Beta-2-microglobulin, here from Xenopus laevis, is the small subunit of MHC class I molecules. The site bound by the modelled antibody Fv was a stretch of strands and adjoining loops, rich in tyrosines and bordered by polar side chains.

Target sequence: ESNISPPVVKVYTAEPVDFGKTNEVICYVYNYHPPRLEMRLEKNGVEIPDCKQTDPSFQHNWKYYTTKSTHVHIDKGDKVECVVSHNGNPSKKYRLDIF

Starting Fv: VH: QVQLVQSGAEVKKPGASVKVSCKASGYRFRLYEINWMRQAPGQGLEWMGWILPILGLTTYADKFQGRVTFTLDTSISTAYMELSRLRSDDTAVYYCARLDILTSQNNLDYWGQGTLVTVSS VL: DVVMTQSPLSLPVTLGQPASISCRSSQSLVSYSGNNLLHWYLQKPGQSPQLLIYLASNRYSGVPDRFSGSGSGTDFTLKISRVEAEDVGVYYCMQTGQFPPTFGQGTKLEIK

Co-folded model of the target and the binder:
Amino acid sequence: ESNISPPVVKVYTAEPVDFGKTNEVICYVYNYHPPRLEMRLEKNGVEIPDCKQTDPSFQHNWKYYTTKSTHVHIDKGDKVECVVSHNGNPSKKYRLDIF
Amino acid sequence: QVQLVQSGAEVKKPGASVKVSCKASGYRFRLYEINWMRQAPGQGLEWMGWILPILGLTTYADKFQGRVTFTLDTSISTAYMELSRLRSDDTAVYYCARLDILTSQNNLDYWGQGTLVTVSS
Amino acid sequence: DVVMTQSPLSLPVTLGQPASISCRSSQSLVSYSGNNLLHWYLQKPGQSPQLLIYLASNRYSGVPDRFSGSGSGTDFTLKISRVEAEDVGVYYCMQTGQFPPTFGQGTKLEIK
Repeated sequence: ESNISPPVVKVYTAEPVDFGKTNEVICYVYNYHPPRLEMRLEKNGVEIPDCKQTDPSFQHNWKYYTTKSTHVHIDKGDKVECVVSHNGNPSKKYRLDIF
Repeated sequence: QVQLVQSGAEVKKPGASVKVSCKASGYRFRLYEINWMRQAPGQGLEWMGWILPILGLTTYADKFQGRVTFTLDTSISTAYMELSRLRSDDTAVYYCARLDILTSQNNLDYWGQGTLVTVSS
Repeated sequence: DVVMTQSPLSLPVTLGQPASISCRSSQSLVSYSGNNLLHWYLQKPGQSPQLLIYLASNRYSGVPDRFSGSGSGTDFTLKISRVEAEDVGVYYCMQTGQFPPTFGQGTKLEIK
């Protein structure tokens, strides 16, 4: 493939963050091509196992989107990140903004 | 109980605009695309585009690009479709339907009841 | 755009008899992960469409087991093992494997 588009990554919770409780965290990755993409969710640098990930789906103009989500306990001070590697490139980390 | 309730039928003249609402209830509005389709009388279904509430992302079918706009009022879990410069061949029933972005099912499982828009001189 | 061709367009059926509807796409509907991105809807008279089958072969919740879907790639079939009066309406296939999503032209099922 000669038409490479890097992903745009958004990390958010289904509802406003509820500290001291389980929260649903979503990593929404879109606008990317080719569909070769690896992603994981981490809390405090440790991978969160058994996350749910969707197949890449067409968005528009041969660009894809994928989501990865999980339920995870979040305390104040926790760092929650989505780690994304597109098309074999070095991974990048995207942090959940916790207000 | 999941429900999508659309605004009532409209009669418009050529050149006007129409804005159809789709009010969602019974589910997490932010996490589902709202897709818009239309169906001309006696004809099949045509996809118009979608909006994703949590990010405000929109995608429009090329045919409607420049004439259709999708907007939201998240405070009342409502999506809107506005179609401008109406022509007689825009006469159709307009539908909203949801798609779960967190599954790979890629299907439209709940639909609004439809809104008839009639464009006549 | 991917063209979805349904056959037949009109399907008169005797109550209790089987029915079969074909849907063919102009391009493969297989996703990167191997799923067939083809869905079936029923629009009963005066109603909005309702989902029957997703990803070619999975029955949606609440859909009777007399409905089944099969096929892959470009050729798909919806079968009703024994047609009931409540099955009357127009059946549409929809593809979501290529942009933009497109529908077949519909198959009108009627009781004769």

All structures and binding outcomes below were computed, not measured. Binder residues carry H: for the heavy chain or L: for the light chain, and target residues have no prefix. Numbering is sequential along each chain.

## Mutant 1: L:Y32D

L:Tyr32, in CDR-L1, rested against the target's Pro35 and Pro56. Against the running best, then the starting design, L:Y32D was predicted to lose on binding. The aspartate left both prolines and only grazed Asp55. Lost ring packing and the approach of like charges were the likely causes.

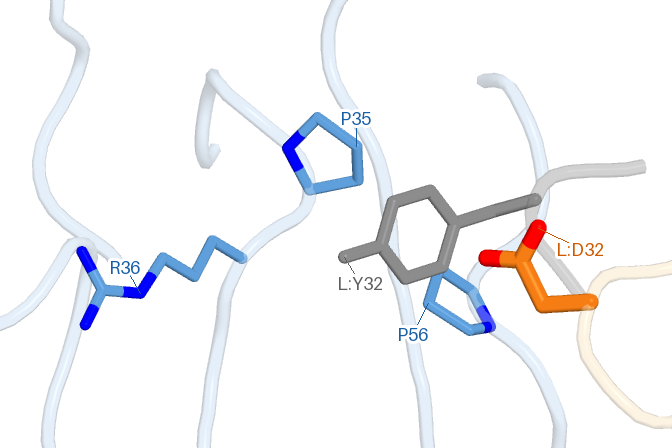
L:Y32D, with the old side chain in gray, the new one in orange, and the target's Pro35, Arg36 and Pro56 in blue. Dashes in these pictures mark polar contacts in a single prediction; the text follows the consensus of the predictions, so the two can differ.

## Mutant 2: H:L102N/L:S33N

H:Leu102, in CDR-H3, touched Ile26 and Thr67 and hydrogen-bonded through its backbone to Lys52, while L:Ser33 bonded to Asp55. In the model, the H:L102N/L:S33N variant engaged the target about as strongly as the running best did, and it was not kept. H:Asn102 hydrogen-bonded to Glu24, Thr67 and Ser69, and L:Asn33 still held Asp55. Polar contacts may have offset the lost hydrophobic ones.

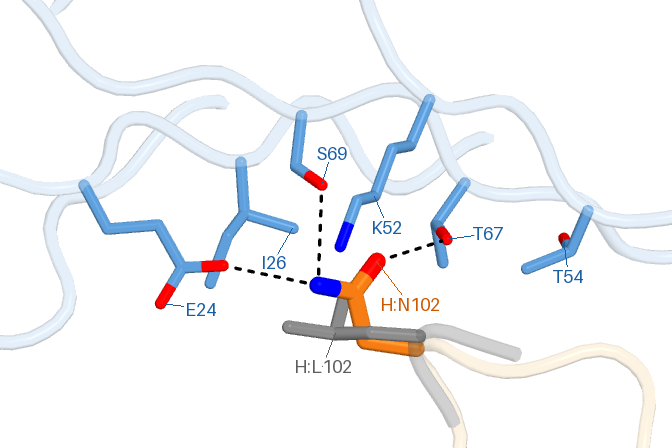
H:L102N among the target's Glu24, Ile26, Thr67 and Ser69.

## Mutant 3: L:S33I/L:F99Y

L:Ser33 bonded to Asp55, and L:Phe99, in CDR-L3, lay against His60. The affinity of L:S33I/L:F99Y was estimated to be close to that of the running best, which stayed in place. The isoleucine bonded to Asp55 through its backbone, while the tyrosine spanned Phe58, Gln59 and His60 and hydrogen-bonded to the histidine. Both positions apparently kept their roles.

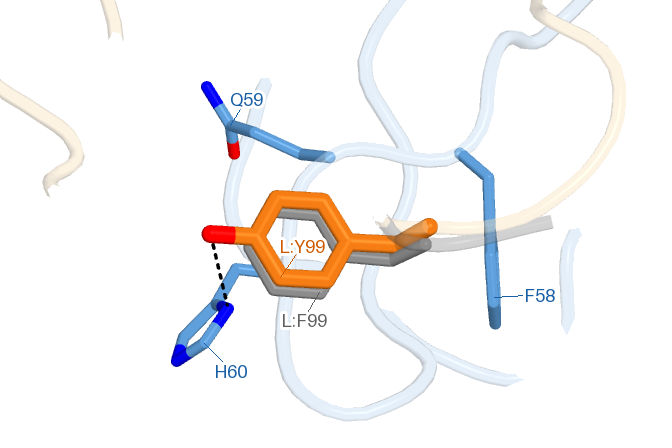
L:F99Y beside the target's Phe58, Gln59 and His60.

## Mutant 4: H:L102S/L:Y32V

These edits shortened H:Leu102, which lay on Ile26 and Thr67, and L:Tyr32, which covered Pro35 and Pro56. With both present, the binder's hold was expected to loosen. The serine retained only Ile26, and the valine no longer reached the prolines. Losing the ring may have mattered, as in mutant 1, but the two effects could not be separated.

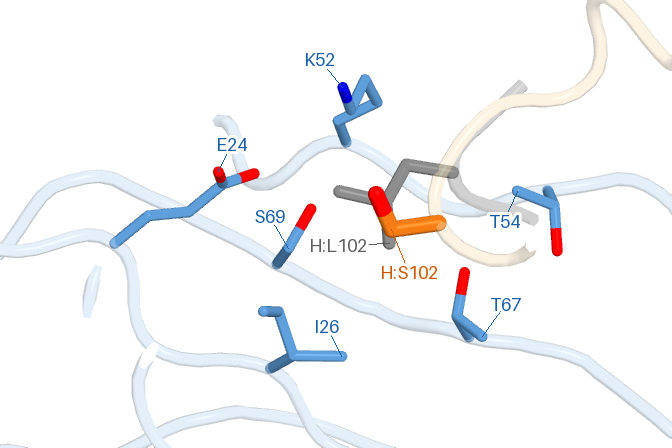
H:L102S near the target's Ile26, Lys52 and Thr67.

## Mutant 5: L:G97V

L:Gly97, in CDR-L3, made only glancing contact with Phe58. With the running best as the baseline, L:G97V left predicted affinity about level and was set aside. Valine came no closer to packing against Phe58, so its extra bulk probably had little to do.

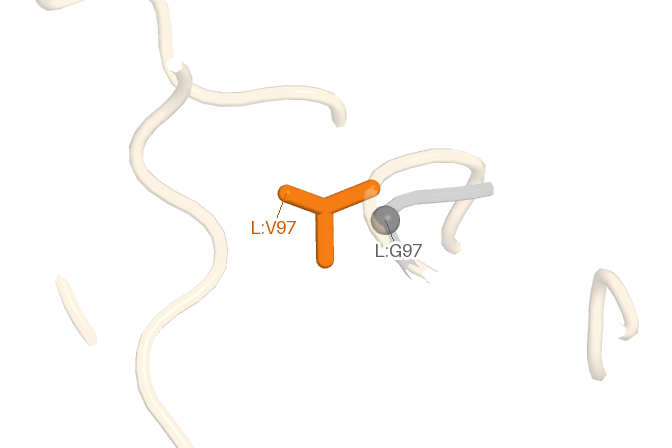
L:G97V, with no target residue near enough to be drawn.

## Mutant 6: H:S104N/L:Y32F

H:Ser104, in CDR-H3, hydrogen-bonded to the backbone of Asp55, and L:Tyr32 sat on Pro35 and Pro56. Against the running best, H:S104N/L:Y32F was predicted to win slightly on binding, and both edits were carried forward. The asparagine kept the backbone bond and added packing against Thr54 and Asp55. The phenylalanine, lacking the hydroxyl, met Asp55 and Tyr64 as well as the prolines. Closer packing at either position could have supplied the gain.

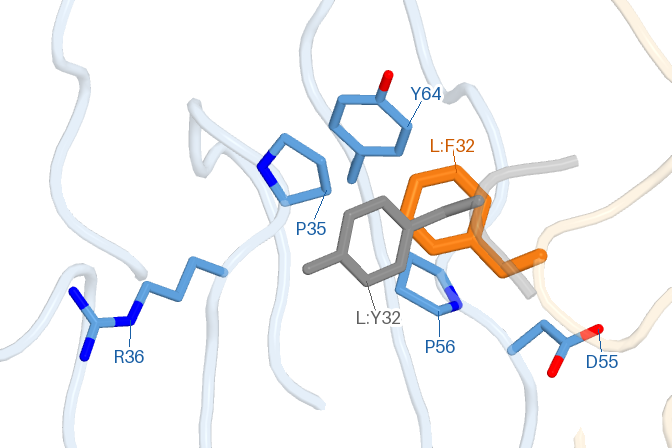
L:Y32F among the target's Pro35, Asp55, Pro56 and Tyr64.

## Mutant 7: H:L52W

H:Leu52, in CDR-H2, leaned on Tyr28. The H:L52W variant was computed to engage the target less strongly than the running best did. Tryptophan reached Lys10 and Tyr12 too, but H:Leu55 lost Tyr28 and H:Glu33 lost its bond to Tyr65. The large ring seemingly made its contacts at its neighbours' expense.

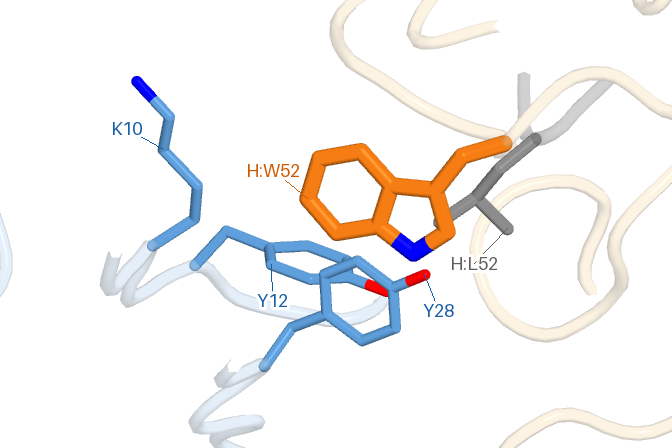
H:L52W beside the target's Lys10, Tyr12 and Tyr28.

## Mutant 8: L:F32Y/L:Q98H

L:Phe32 touched Pro35, Asp55, Pro56 and Tyr64, while L:Gln98, in CDR-L3, lay against Phe58. The affinity of L:F32Y/L:Q98H was estimated to be lower than that of the running best. The restored tyrosine kept only the prolines, and the histidine scarcely reached Phe58. Either loss of packing could have been responsible.

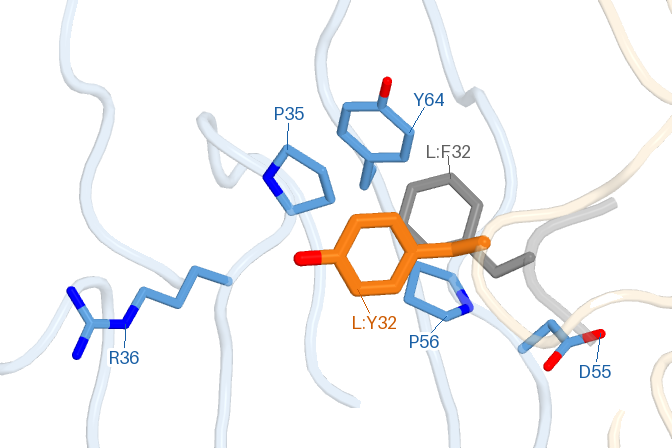
L:F32Y near the target's Pro35, Asp55, Pro56 and Tyr64.

## Mutant 9: H:I101T

H:Ile101, in CDR-H3, met Tyr28 with its side chain and bonded to Thr67 with its backbone. With H:I101T present, the binder's hold was expected to stay about the same, and isoleucine was retained. Threonine gave up Tyr28 but preserved the backbone bond, suggesting that this side chain's packing contributed little.

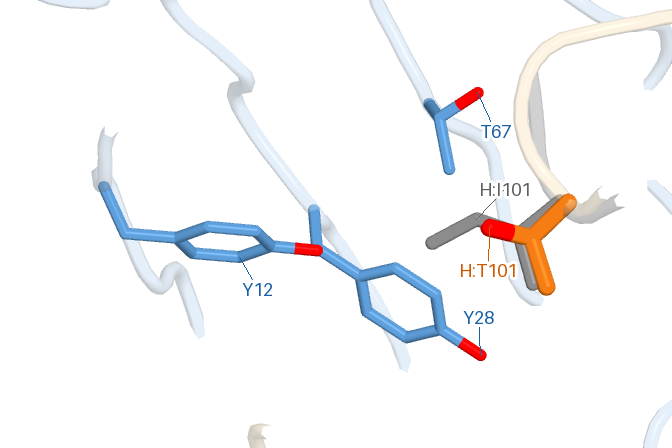
H:I101T with the target's Tyr12, Tyr28 and Thr67.

## Mutant 10: H:L102Y

In the running best, H:Leu102 lay across Ile26, Thr67 and Ser69. H:L102Y kept modelled affinity near that baseline and was not adopted. Tyrosine still covered Ile26 and Thr67 and hydrogen-bonded to Tyr12. Bonds lost elsewhere, from H:Glu33 to Tyr65 and from H:Asp62 to His60, may have cancelled any benefit.

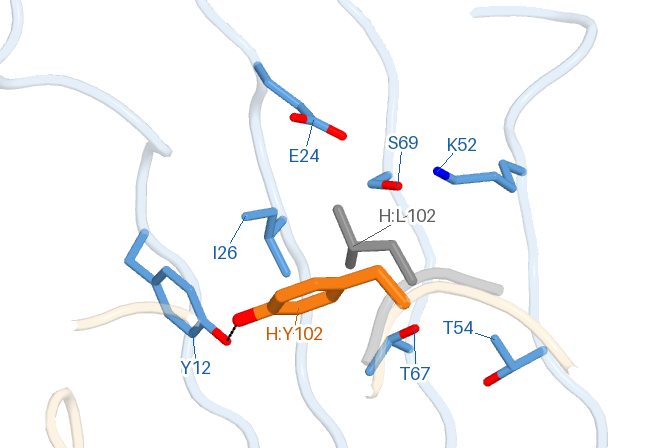
H:L102Y beside the target's Tyr12, Ile26 and Thr67.

## Mutant 11: H:N104K

H:Asn104 fitted against Thr54 and Asp55 and bonded to the latter's backbone. Against the running best, H:N104K was predicted to lose on binding. Lysine abandoned these contacts, merely brushing Gln53, and formed no salt bridge with Asp55. The position appeared to suit a short polar side chain able to meet the backbone.

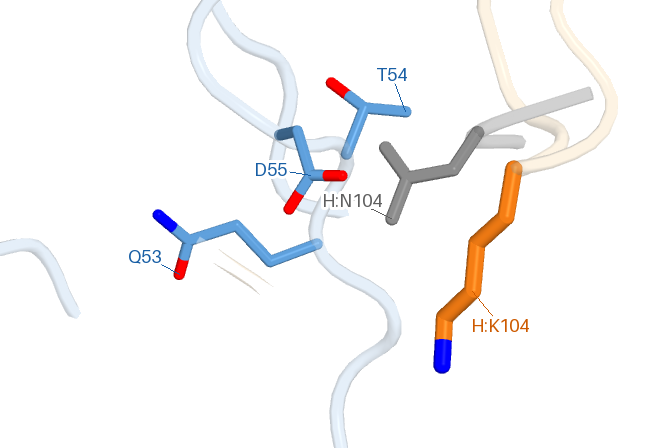
H:N104K near the target's Gln53, Thr54 and Asp55.

## Mutant 12: H:E33Q

H:Glu33, in CDR-H1, hydrogen-bonded to Tyr65. In the model, the H:E33Q variant engaged the target more strongly than the running best did, and it took that design's place. Glutamine kept the bond, while H:Trp50 gained packing against Gln59 and Tyr65, and H:Thr59 bonded to the backbone of Gln59. A neutral amide costs less to bury than a carboxylate, which plausibly explained the improvement.

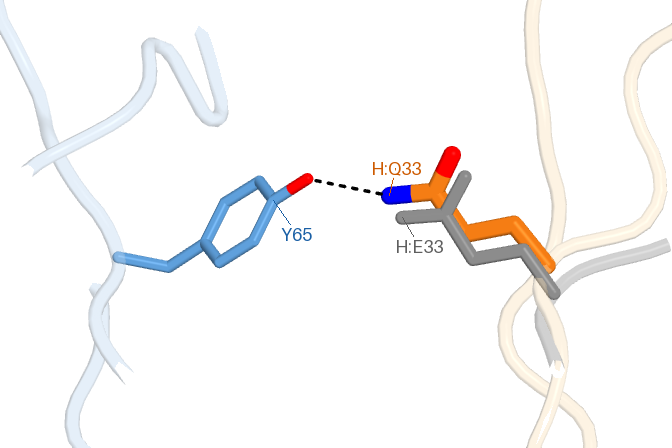
H:E33Q beside the target's Tyr65.

## Mutant 13: H:N106R

H:Asn106, in CDR-H3, by now only skimmed Ser57 and Tyr65. The affinity of H:N106R was estimated to be slightly higher than that of the running best, and the edit was carried forward. Arginine lay against Ser57 and hydrogen-bonded both to it and to the backbone of Pro56. Its length probably bridged a gap that asparagine spanned unreliably.

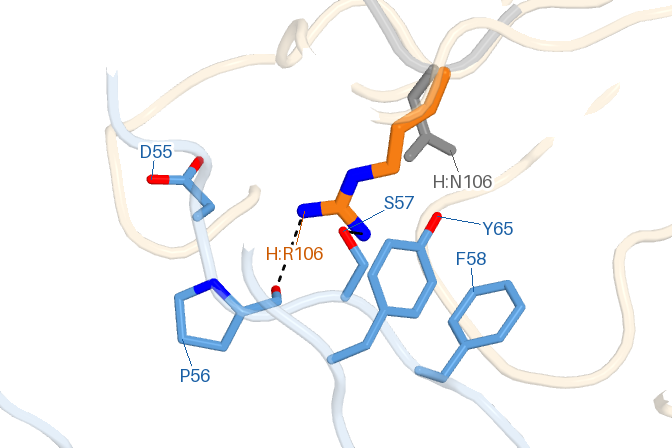
H:N106R with the target's Pro56, Ser57 and Tyr65.

## Mutant 14: H:R106Q

H:Arg106 held Ser57 and the backbone of Pro56. With H:R106Q present, the binder's grip was expected to change little, so arginine stayed. Glutamine kept only the bond to Ser57, which suggested that reaching the serine mattered more than carrying a positive charge.

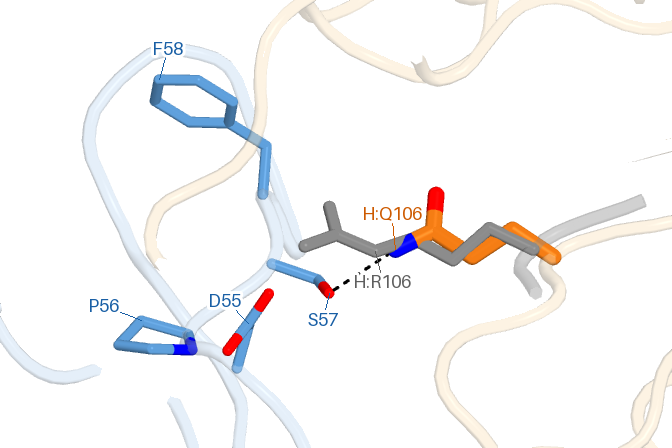
H:R106Q near the target's Pro56 and Ser57.

## Mutant 15: L:F99R

L:Phe99 nestled against Phe58, Gln59, His60 and Asn61. With the running best as the baseline, L:F99R sharply lowered predicted affinity. Arginine still touched Phe58 and His60 and bonded to the backbone of Gln59, but it packed less widely, and H:Arg106 lost its bond to Pro56. A flexible, charged chain was probably a poor substitute for an aromatic ring here.

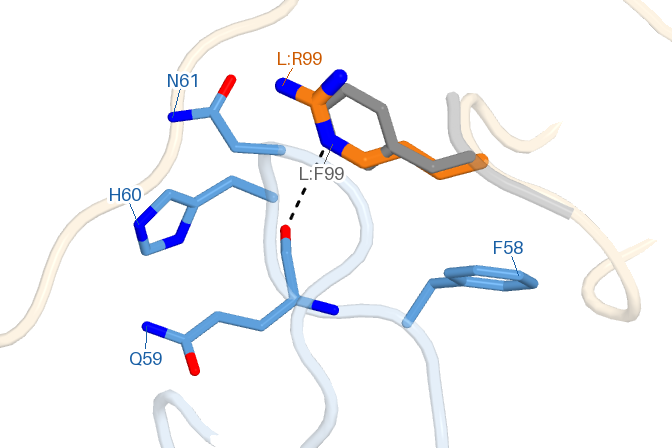
L:F99R among the target's Phe58, Gln59, His60 and Asn61.

## The resulting design

The overall best was mutant 13, carrying H:E33Q/H:S104N/H:N106R/L:Y32F. It was predicted to bind far better than the start, and its interface was modelled with confidence.

Final Fv: VH: QVQLVQSGAEVKKPGASVKVSCKASGYRFRLYQINWMRQAPGQGLEWMGWILPILGLTTYADKFQGRVTFTLDTSISTAYMELSRLRSDDTAVYYCARLDILTNQRNLDYWGQGTLVTVSS VL: DVVMTQSPLSLPVTLGQPASISCRSSQSLVSFSGNNLLHWYLQKPGQSPQLLIYLASNRYSGVPDRFSGSGSGTDFTLKISRVEAEDVGVYYCMQTGQFPPTFGQGTKLEIK

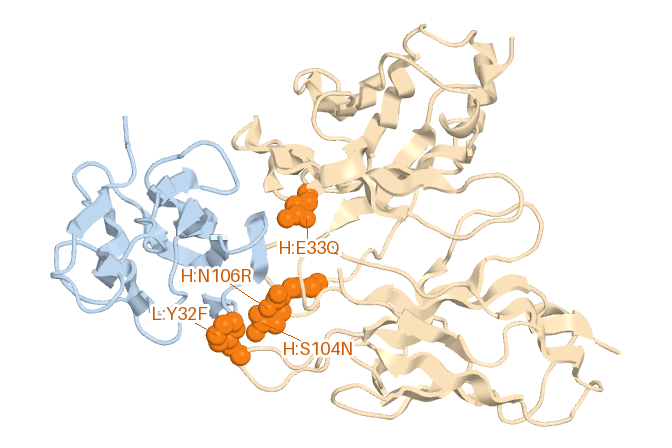
The whole final complex, with the target in pale blue, the binder in pale orange and the side chains that differ from the start as orange spheres.

## What the target wanted

The predictions favored aromatic rings at two light-chain positions: L:Phe32 over Pro35 and Pro56, and phenylalanine or tyrosine at L:99 against Phe58 to His60. In the heavy chain they favored neutral H:Gln33 at Tyr65, a short polar residue at H:104 for the Asp55 backbone, and arginine or glutamine at H:106 to reach Ser57. Hydrophobic CDR-H2 residues covered Tyr12, Tyr28 and Tyr30, and H:Arg28 paired with Glu24, although among these only H:Leu52 was varied.

H:101, H:102 and L:97 accepted some substitutions without predicted gain. The predictions argued against aspartate at L:32, tryptophan at H:52, lysine at H:104 and, most strongly, arginine at L:99.